The target is the addiction module toxin RelE from the Parcubacteria group.

Target sequence: MRRINLTARAQKFLHKLPPKHERQVVGKIASLADNPLPSDSKQLTGYALLRRADIGEYRIIYDTEKTTLFVILIGRRNDSDVYKELRRAM

Starting nanobody, numbered sequentially along the chain: QVQLVESGGGLVQAGGSLRLSCAASGYTSSIHRIGWFRQAPGKEREGVAAMRRSDDSTLYADSVKGRFTISRDKGKNTVYLQMDSLKPEDTATYYCAASRYSRGGDLKYHWGQGTQVTVSS

A model of the two together, with the target as the first chain:
Amino acid sequence: MRRINLTARAQKFLHKLPPKHERQVVGKIASLADNPLPSDSKQLTGYALLRRADIGEYRIIYDTEKTTLFVILIGRRNDSDVYKELRRAM
Amino acid sequence: QVQLVESGGGLVQAGGSLRLSCAASGYTSSIHRIGWFRQAPGKEREGVAAMRRSDDSTLYADSVKGRFTISRDKGKNTVYLQMDSLKPEDTATYYCAASRYSRGGDLKYHWGQGTQVTVSS
Repeated sequence: MRRINLTARAQKFLHKLPPKHERQVVGKIASLADNPLPSDSKQLTGYALLRRADIGEYRIIYDTEKTTLFVILIGRRNDSDVYKELRRAM
Repeated sequence: QVQLVESGGGLVQAGGSLRLSCAASGYTSSIHRIGWFRQAPGKEREGVAAMRRSDDSTLYADSVKGRFTISRDKGKNTVYLQMDSLKPEDTATYYCAASRYSRGGDLKYHWGQGTQVTVSS
């Protein structure tokens, strides 16, 4: 199981969520640390070959290396703001 | 600071091959992933291939799998993109890019200036 690293932006978004939604997103992140390539994830070819996975109305943008899962951004599935923010980080 | 210099672009006929090179310098030991992006006129920049420095694992865009191969020179900070079976839709400016994670876990990118690849039909 990989260590989990959240960016400051991801932490900030997570802390703003209602407690139920926060638990759901945290649970998904934990599952990604165990299996970073679930069938419902997708490679983002336009964004440095990062991956995305969804939980409820939320989208998690993440990357992996040997021992660490990097959670880059968290946003809403149907909101282009997550991709705007990712482009600004690039 | 990290500096990336691409070379090897040019004009080639469909079905041909090119090999791009990226020479990296600066604080390269902090890099976690290095790879190639491309951007065609009027299109968004897209990732093509990347290599993770820690274990040399590779990632490819679906559109280039089986045709493009990323590799590196273990004795130098040089990364290569071998492009075979080129198609006109591979025409783009190709950028070497490197990423690192800061102490806070933020993703940081370093970009080269780009090299043009043009594939004629």

Every structure and binding change here is a computer prediction, with nothing measured in the lab.

## Position 33

The nanobody's R33, in CDR1, forms a salt bridge with the target's D63. True or false: changing R to Q at position 33 would outperform the starting design.

Result: False, the two are predicted to tie. Q33 rests against the target's L49, and the binder's H32 loses a hydrogen bond. New contacts from the binder's R52 and L59 may compensate. The starting design remains the best design so far.

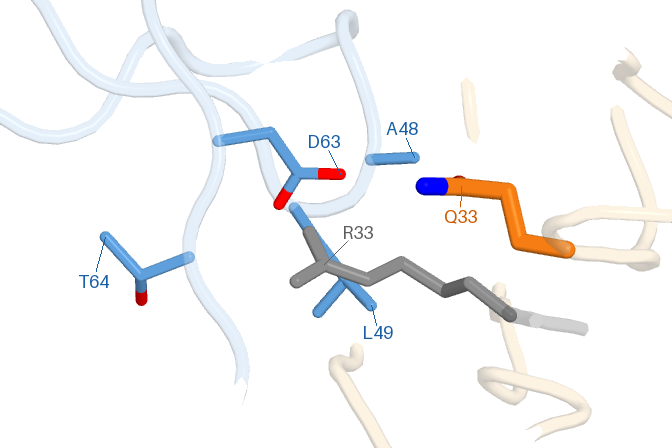
R to Q at position 33 near the target's L49 and D63, with the old side chain gray, the new one orange and target residues blue. The close-ups each come from a single predicted structure, whose polar contacts are dashed; a bond that most other predictions lack is treated as absent in the text.

## Position 106

D106, in the binder's CDR3, only grazes the target's T7 and A8. Is the mutant with D to R at position 106 a stronger binder?

Result: No, it's predicted to be weaker, and it is set aside. It cannot be placed reliably on the target, so the reason is uncertain, though a long, positive side chain may fit poorly here.

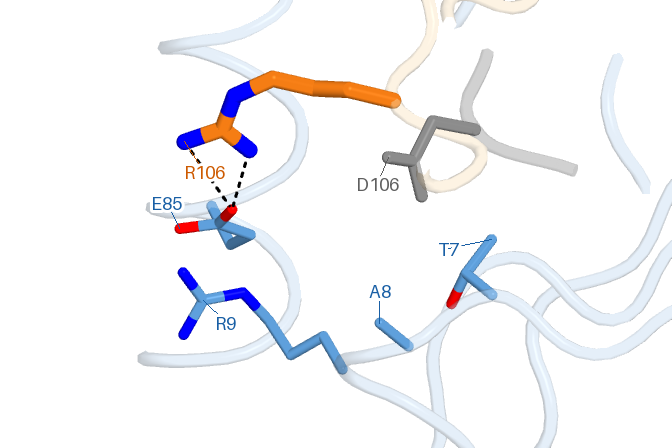
D to R at position 106, near the target's T7 and A8.

## Positions 32, 101 and 105

This mutant changes H to K at position 32, Y to V at 101 and G to N at 105. H32 hydrogen-bonds to the target's E65, Y101 bonds to its D63 and lies against F70 and I72, and G105 brushes its N5 and T7. How does binding compare with the best design so far?

Result: It is predicted to bind about as well, and is not kept. K32 and V101 make no lasting contact, while N105 meets the target's T7. The contacts don't explain why those losses cost so little.

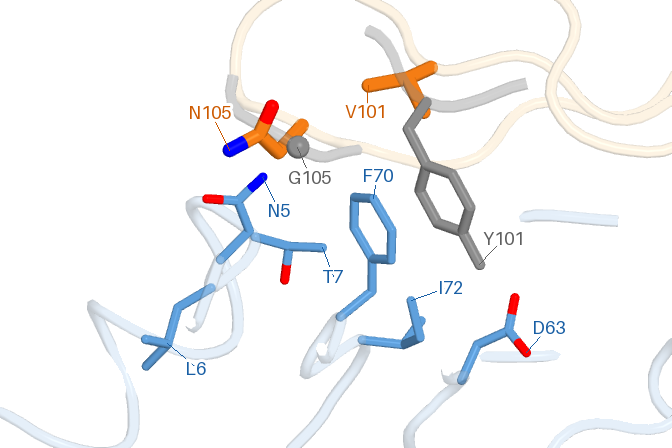
G to N at position 105 and Y to V at 101, with the target's T7, D63, F70 and I72.

## Position 52

R52, in CDR2, hydrogen-bonds to the backbone of the target's T64 and leans on E65. What happens to binding if we change R to S at position 52?

Result: Predicted binding stays put, and so does the design. S52 hydrogen-bonds to the target's E65, perhaps offsetting the lost arginine contacts and a lost bond from the binder's Y101.

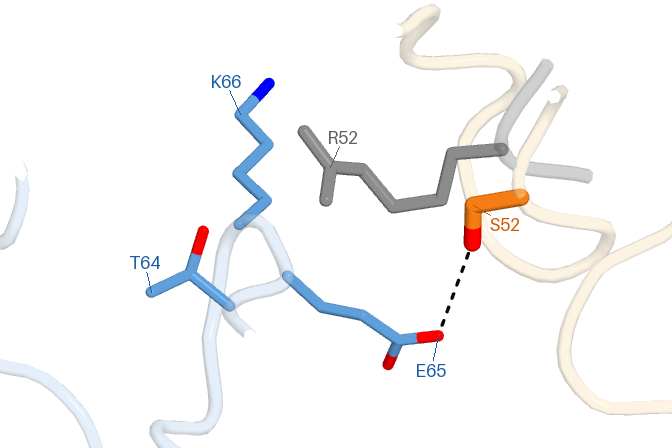
R to S at position 52, beside the target's T64 and E65.

## Position 54

S54, in CDR2, just reaches the target's E65. Does S to D at position 54 give the target a stronger partner?

Result: No, an equivalent one by prediction, so it is not adopted. D54 puts two negative charges close together, but water may screen them at this edge of the interface.

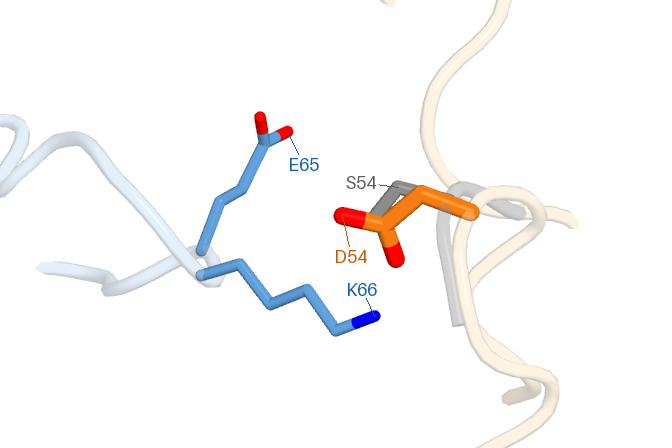
S to D at position 54, near the target's E65.

## Positions 52, 59 and 104

Next come R to I at position 52, L to P at 59 and G to S at 104. R52 contacts the target's T64 and E65, L59 sits against its L49, and G104 skims its N5 through A8. Is there any binding penalty?

Result: Yes, a predicted penalty, and the mutant is dropped. No dependable complex emerges. Isoleucine cannot form side-chain hydrogen bonds and proline may distort the backbone, but neither effect is isolated.

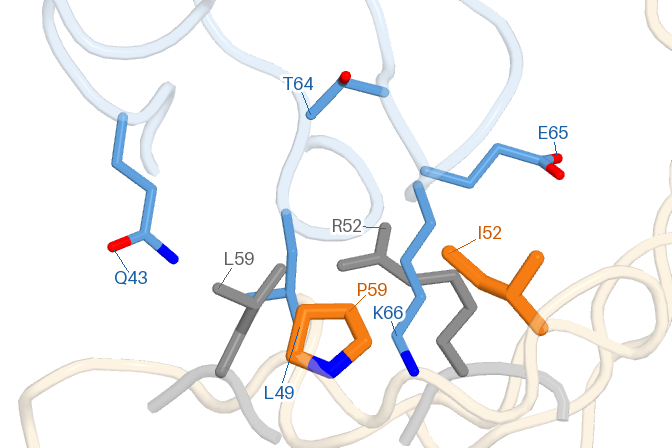
R to I at position 52 and L to P at 59, with the target's L49, T64 and E65.

## Positions 33, 54 and 109

Here we change R to P at position 33, S to A at 54 and Y to F at 109. R33 pairs with the target's D63, S54 grazes its E65, and Y109, in CDR3, lies against its A48 and M90. True or false: this mutant would outperform the best design so far.

Result: False, it is predicted to underperform badly and is discarded. Its placement is uncertain. Proline disrupting CDR1 is a plausible cause, though the other mutations could contribute.

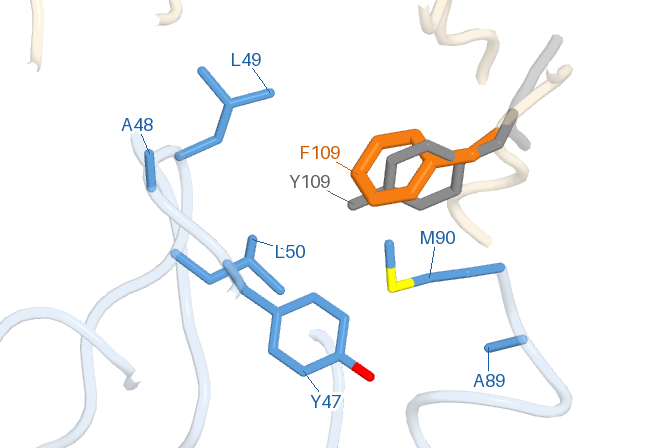
Y to F at position 109, beside the target's A48 and M90.

## Position 109

The ring of Y109 covers the target's A48 and M90, both nonpolar loop residues. Does Y to R at position 109 make a stronger binder?

Result: No, a weaker one is predicted, with no reliable binding arrangement, so Y109 stays. A charged group probably suits this greasy patch less than an aromatic ring does.

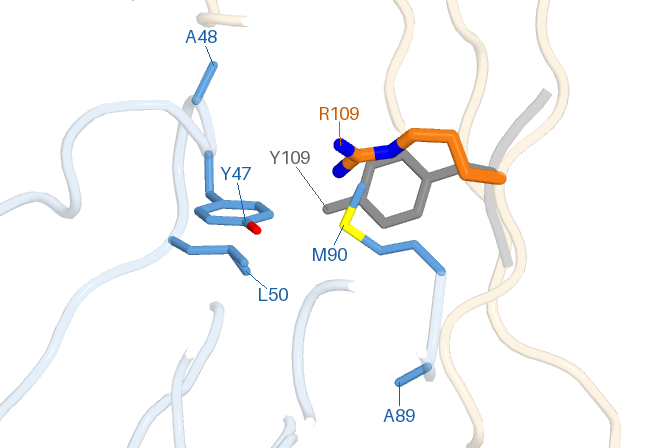
Y to R at position 109, beside the target's A48 and M90.

## Positions 32, 106 and 109

This mutant has H to Y at position 32, D to Q at 106 and Y to D at 109. The old residues meet the target at E65, lightly at T7 and A8, and at A48 and M90, respectively. How does it bind compared with the best design so far?

Result: More weakly, by prediction, and it is set aside. The complex is too uncertain to read, but a charge at 109 is again a suspect.

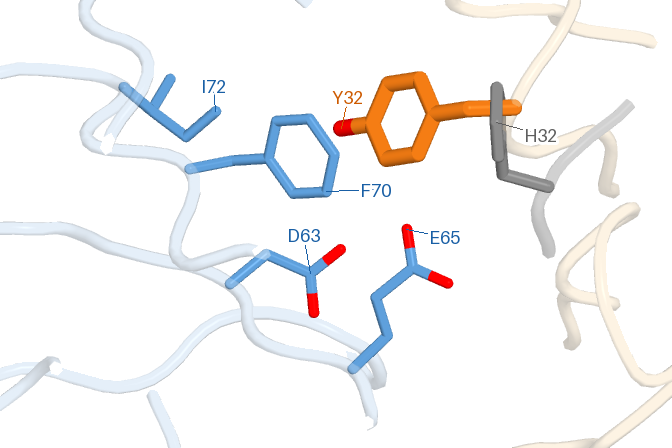
H to Y at position 32, near the target's D63 and E65.

## Positions 50, 52 and 106

A50, in CDR2, brushes the target's L49, R52 contacts its T64 and E65, and D106 skims its T7 and A8. What happens with A to Y at position 50, R to F at 52 and D to S at 106?

Result: Predicted binding decreases, and none is kept. The mutant finds no convincing position on the target. Two new aromatic rings might crowd this surface.

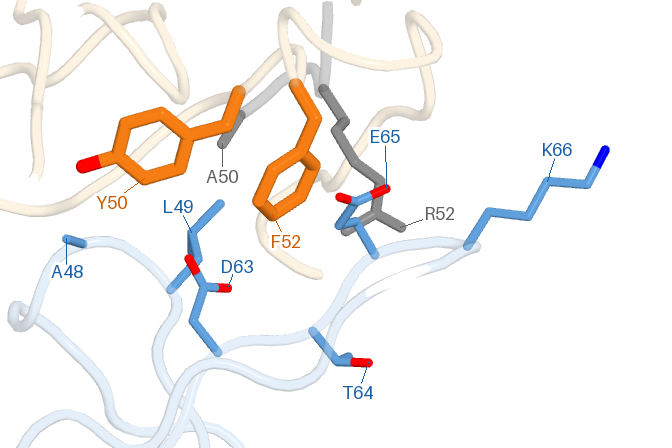
R to F at position 52 and A to Y at 50, with the target's L49, T64 and E65.

## Positions 33, 106 and 109

Now we change R to K at position 33, D to E at 106 and Y to F at 109. R33 pairs with the target's D63, D106 grazes its T7 and A8, and Y109 covers its A48 and M90. Does the target get a stronger partner?

Result: Yes, a stronger partner is predicted, and this becomes the best design so far. K33 keeps the salt bridge, touches the target's A48 and L49, and hydrogen-bonds to the A48 backbone. The longer E106 reaches the target's T7 and bonds to the backbone of its helical A8. F109 keeps the tyrosine's contacts, and the binder's R52 gains a salt bridge to E65. Keeping the chemistry while adjusting the shape seems to help, though no single mutation can take the credit.

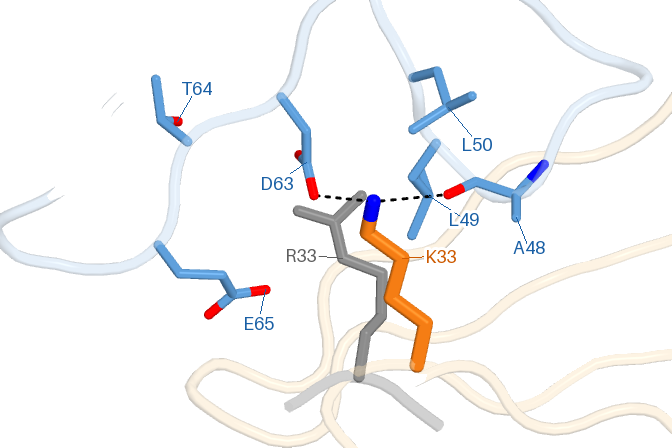
R to K at position 33, among the target's A48, L49 and D63.

## Positions 32, 52 and 109

In this design, H32 touches the target's E65, R52 forms salt bridges with its D63 and E65, and F109 covers its A48 and M90. Is there any penalty from H to N at position 32, R to K at 52 and F to Q at 109?

Result: Yes, a penalty is predicted, so all three are dropped. N32 still touches the target's E65, but K52 makes neither salt bridge and Q109 loses A48. The binder's framework residues F37 and W111 also leave M90. Both the charged and the nonpolar patch appear to loosen.

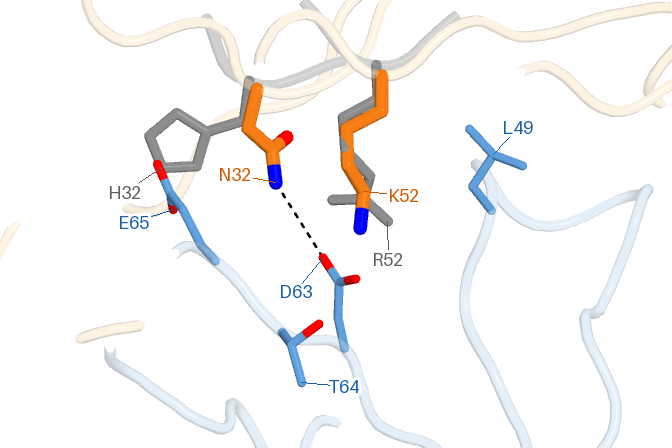
R to K at position 52 and H to N at 32, with the target's D63, T64 and E65.

## Positions 33, 54 and 107

This mutant changes K to Q at position 33, S to A at 54 and L to D at 107. K33 engages the target's A48, L49 and D63, S54 grazes its E65, and L107, in CDR3, rests on its I72. True or false: it would outperform the best design so far.

Result: False, it is predicted to fall far short and is discarded. No trustworthy complex forms. Glutamine at 33 was tolerated earlier, which casts suspicion on a charge facing the target's nonpolar I72, without proving it.

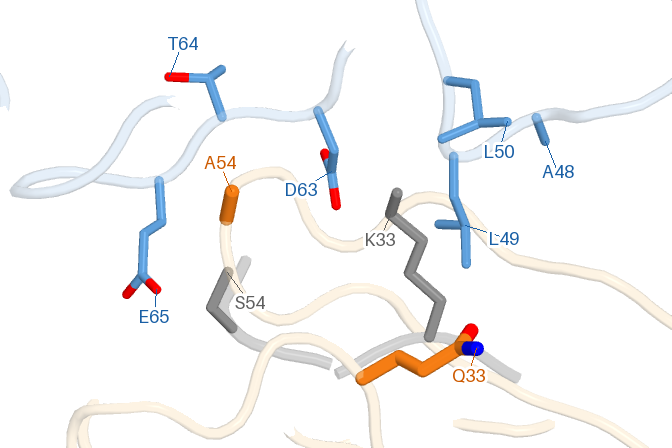
K to Q at position 33 and S to A at 54, with the target's A48, L49, D63 and E65.

## Position 32

H32, in CDR1, lies against the target's E65 without a hydrogen bond. Is the mutant with H to S at position 32 a stronger binder?

Result: Yes, it is predicted to be stronger, and it becomes the best design so far. S32 hydrogen-bonds to the target's E65, and the binder's F109 now also reaches A89. A small hydroxyl probably meets the carboxylate more easily than a bulky ring can.

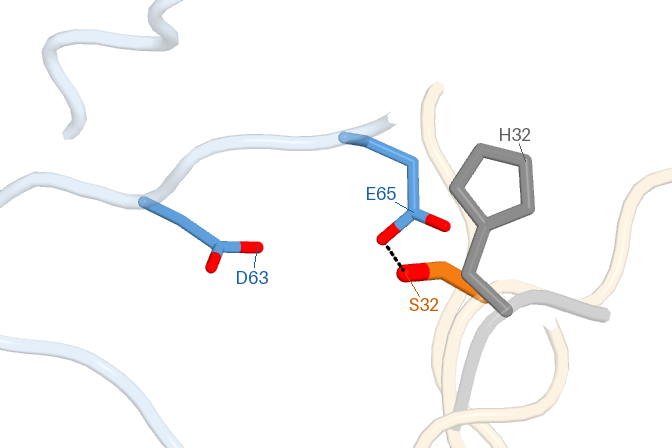
H to S at position 32, near the target's D63 and E65.

## Positions 52, 105 and 106

R52 bridges the target's D63 and E65, the G105 backbone bonds to its N5, and E106 holds its T7 and A8. With R to L at position 52, G to T at 105 and E to Q at 106, how does binding compare?

Result: It is predicted to be much weaker, and the mutant is dropped. Its placement is unreliable, but leucine cannot pair with acids, and the CDR3 mutations may add to the cost.

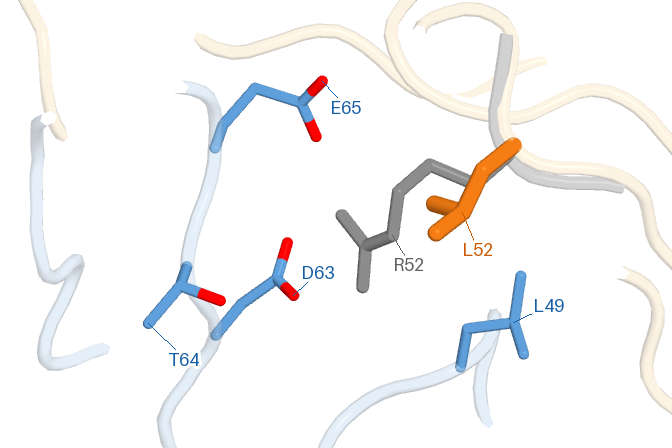
R to L at position 52, overlaid on the earlier design's pose, with the target's D63, T64 and E65.

## Positions 32, 53 and 109

S32 bonds to the target's E65, R53 in CDR2 has no consistent contact, and F109 covers the target's A48, A89 and M90. What happens with S to N at position 32, R to L at 53 and F to D at 109?

Result: Predicted binding drops sharply, and none is kept. The structure is uncertain, though the loss fits the other mutants with a charge at 109.

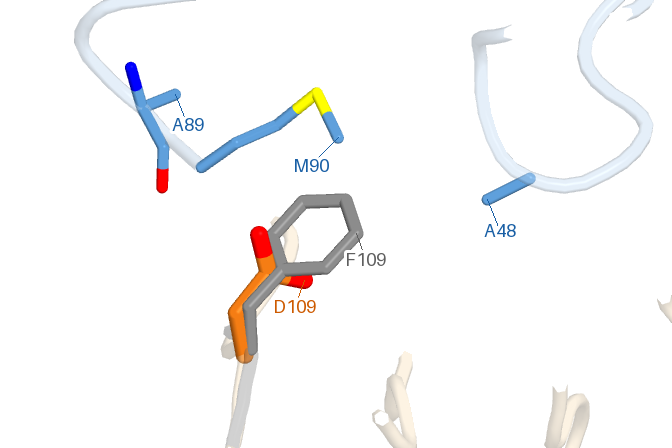
F to D at position 109, overlaid on the earlier design's pose, with the target's A48, A89 and M90.

## Position 101

Y101, in CDR3, hydrogen-bonds to the target's D63 and lies against its strand residues F70 and I72. Does Y to R at position 101 give the target a stronger partner?

Result: No, a much weaker one is predicted, so Y101 stays. R101 forms salt bridges with the target's D63 and E65, but the nanobody shifts. Despite new framework contacts, the binder's S32 loses its bond to E65 and K33 slips off A48 and L49. Valine was tolerated here in an earlier combination, so the trouble may be arginine disturbing its neighbors more than the missing ring.

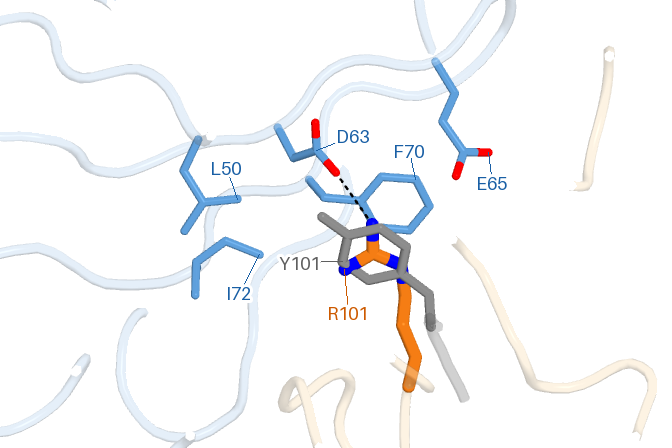
Y to R at position 101, with the target's D63, E65, F70 and I72.

## Position 106

E106 touches the target's T7 and hydrogen-bonds to its A8 backbone. Is there any penalty from E to L at position 106?

Result: Yes, a large predicted penalty, so E106 stays. L106 makes no lasting contact, and the binder's G105 loses its bond to the target's N5. The glutamate probably anchors this stretch of CDR3.

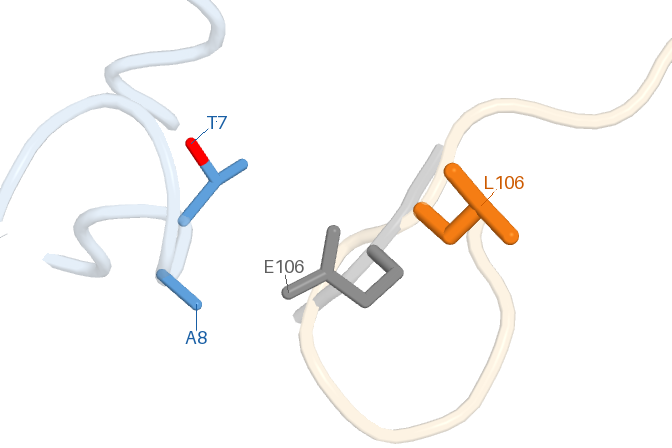
E to L at position 106, beside the target's T7 and A8.

## Position 32

S32 hydrogen-bonds to the target's E65. True or false: S to P at position 32 would outperform the best design so far.

Result: False, it is predicted to underperform and is not kept. P32 touches the target's E65 but has no hydrogen to donate, and the binder's S54 loses its own bond to E65. Those two losses likely explain the drop.

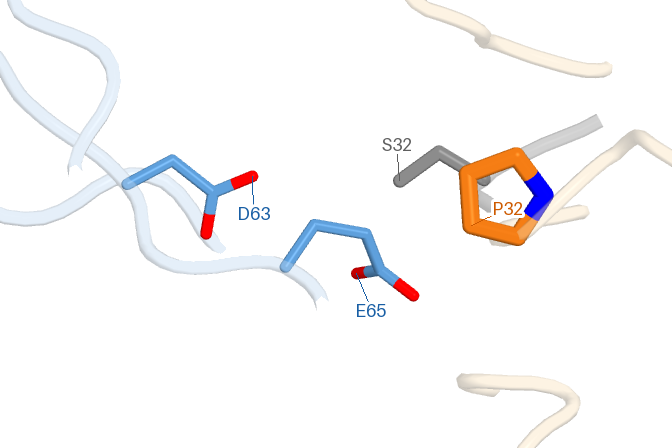
S to P at position 32, near the target's D63 and E65.

## What this target wants

The best design overall carries H to S at position 32, R to K at 33, D to E at 106 and Y to F at 109. It is predicted to bind far better than the start, with moderate confidence in the modelled interface.

Final sequence: QVQLVESGGGLVQAGGSLRLSCAASGYTSSISKIGWFRQAPGKEREGVAAMRRSDDSTLYADSVKGRFTISRDKGKNTVYLQMDSLKPEDTATYYCAASRYSRGGELKFHWGQGTQVTVSS

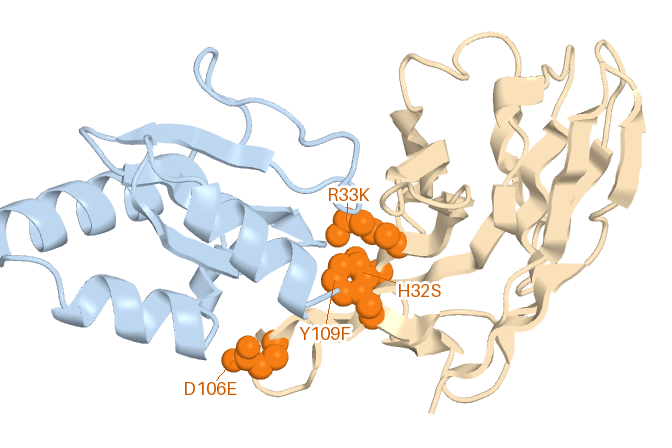
The final complex, with the target pale blue, the binder pale orange and side chains that differ from the start as orange spheres.

Against the target's acidic D63 and E65, the predictions favor a small hydrogen-bond donor at binder position 32, with lysine at 33 and arginine at 52. Those two charges are less firmly established, since glutamine at 33 and serine at 52 each tied with the start. At 106 they favor glutamate, which reaches the target's A8 backbone.

The nonpolar surfaces appear to want nonpolar partners: the binder's F109 over the target's A48, A89 and M90, supported by framework F37 and W111, and its Y101 and L107 against I72.

The predictions argue against a charge at binder position 109, proline at 32, and arginine or leucine at 106. Bulky nonpolar residues at 52 and aspartate at 107 also look risky, though they appeared only in combinations. Arginine at 101 is worth avoiding too: even new salt bridges can accompany much weaker predicted binding when the rest of the interface shifts.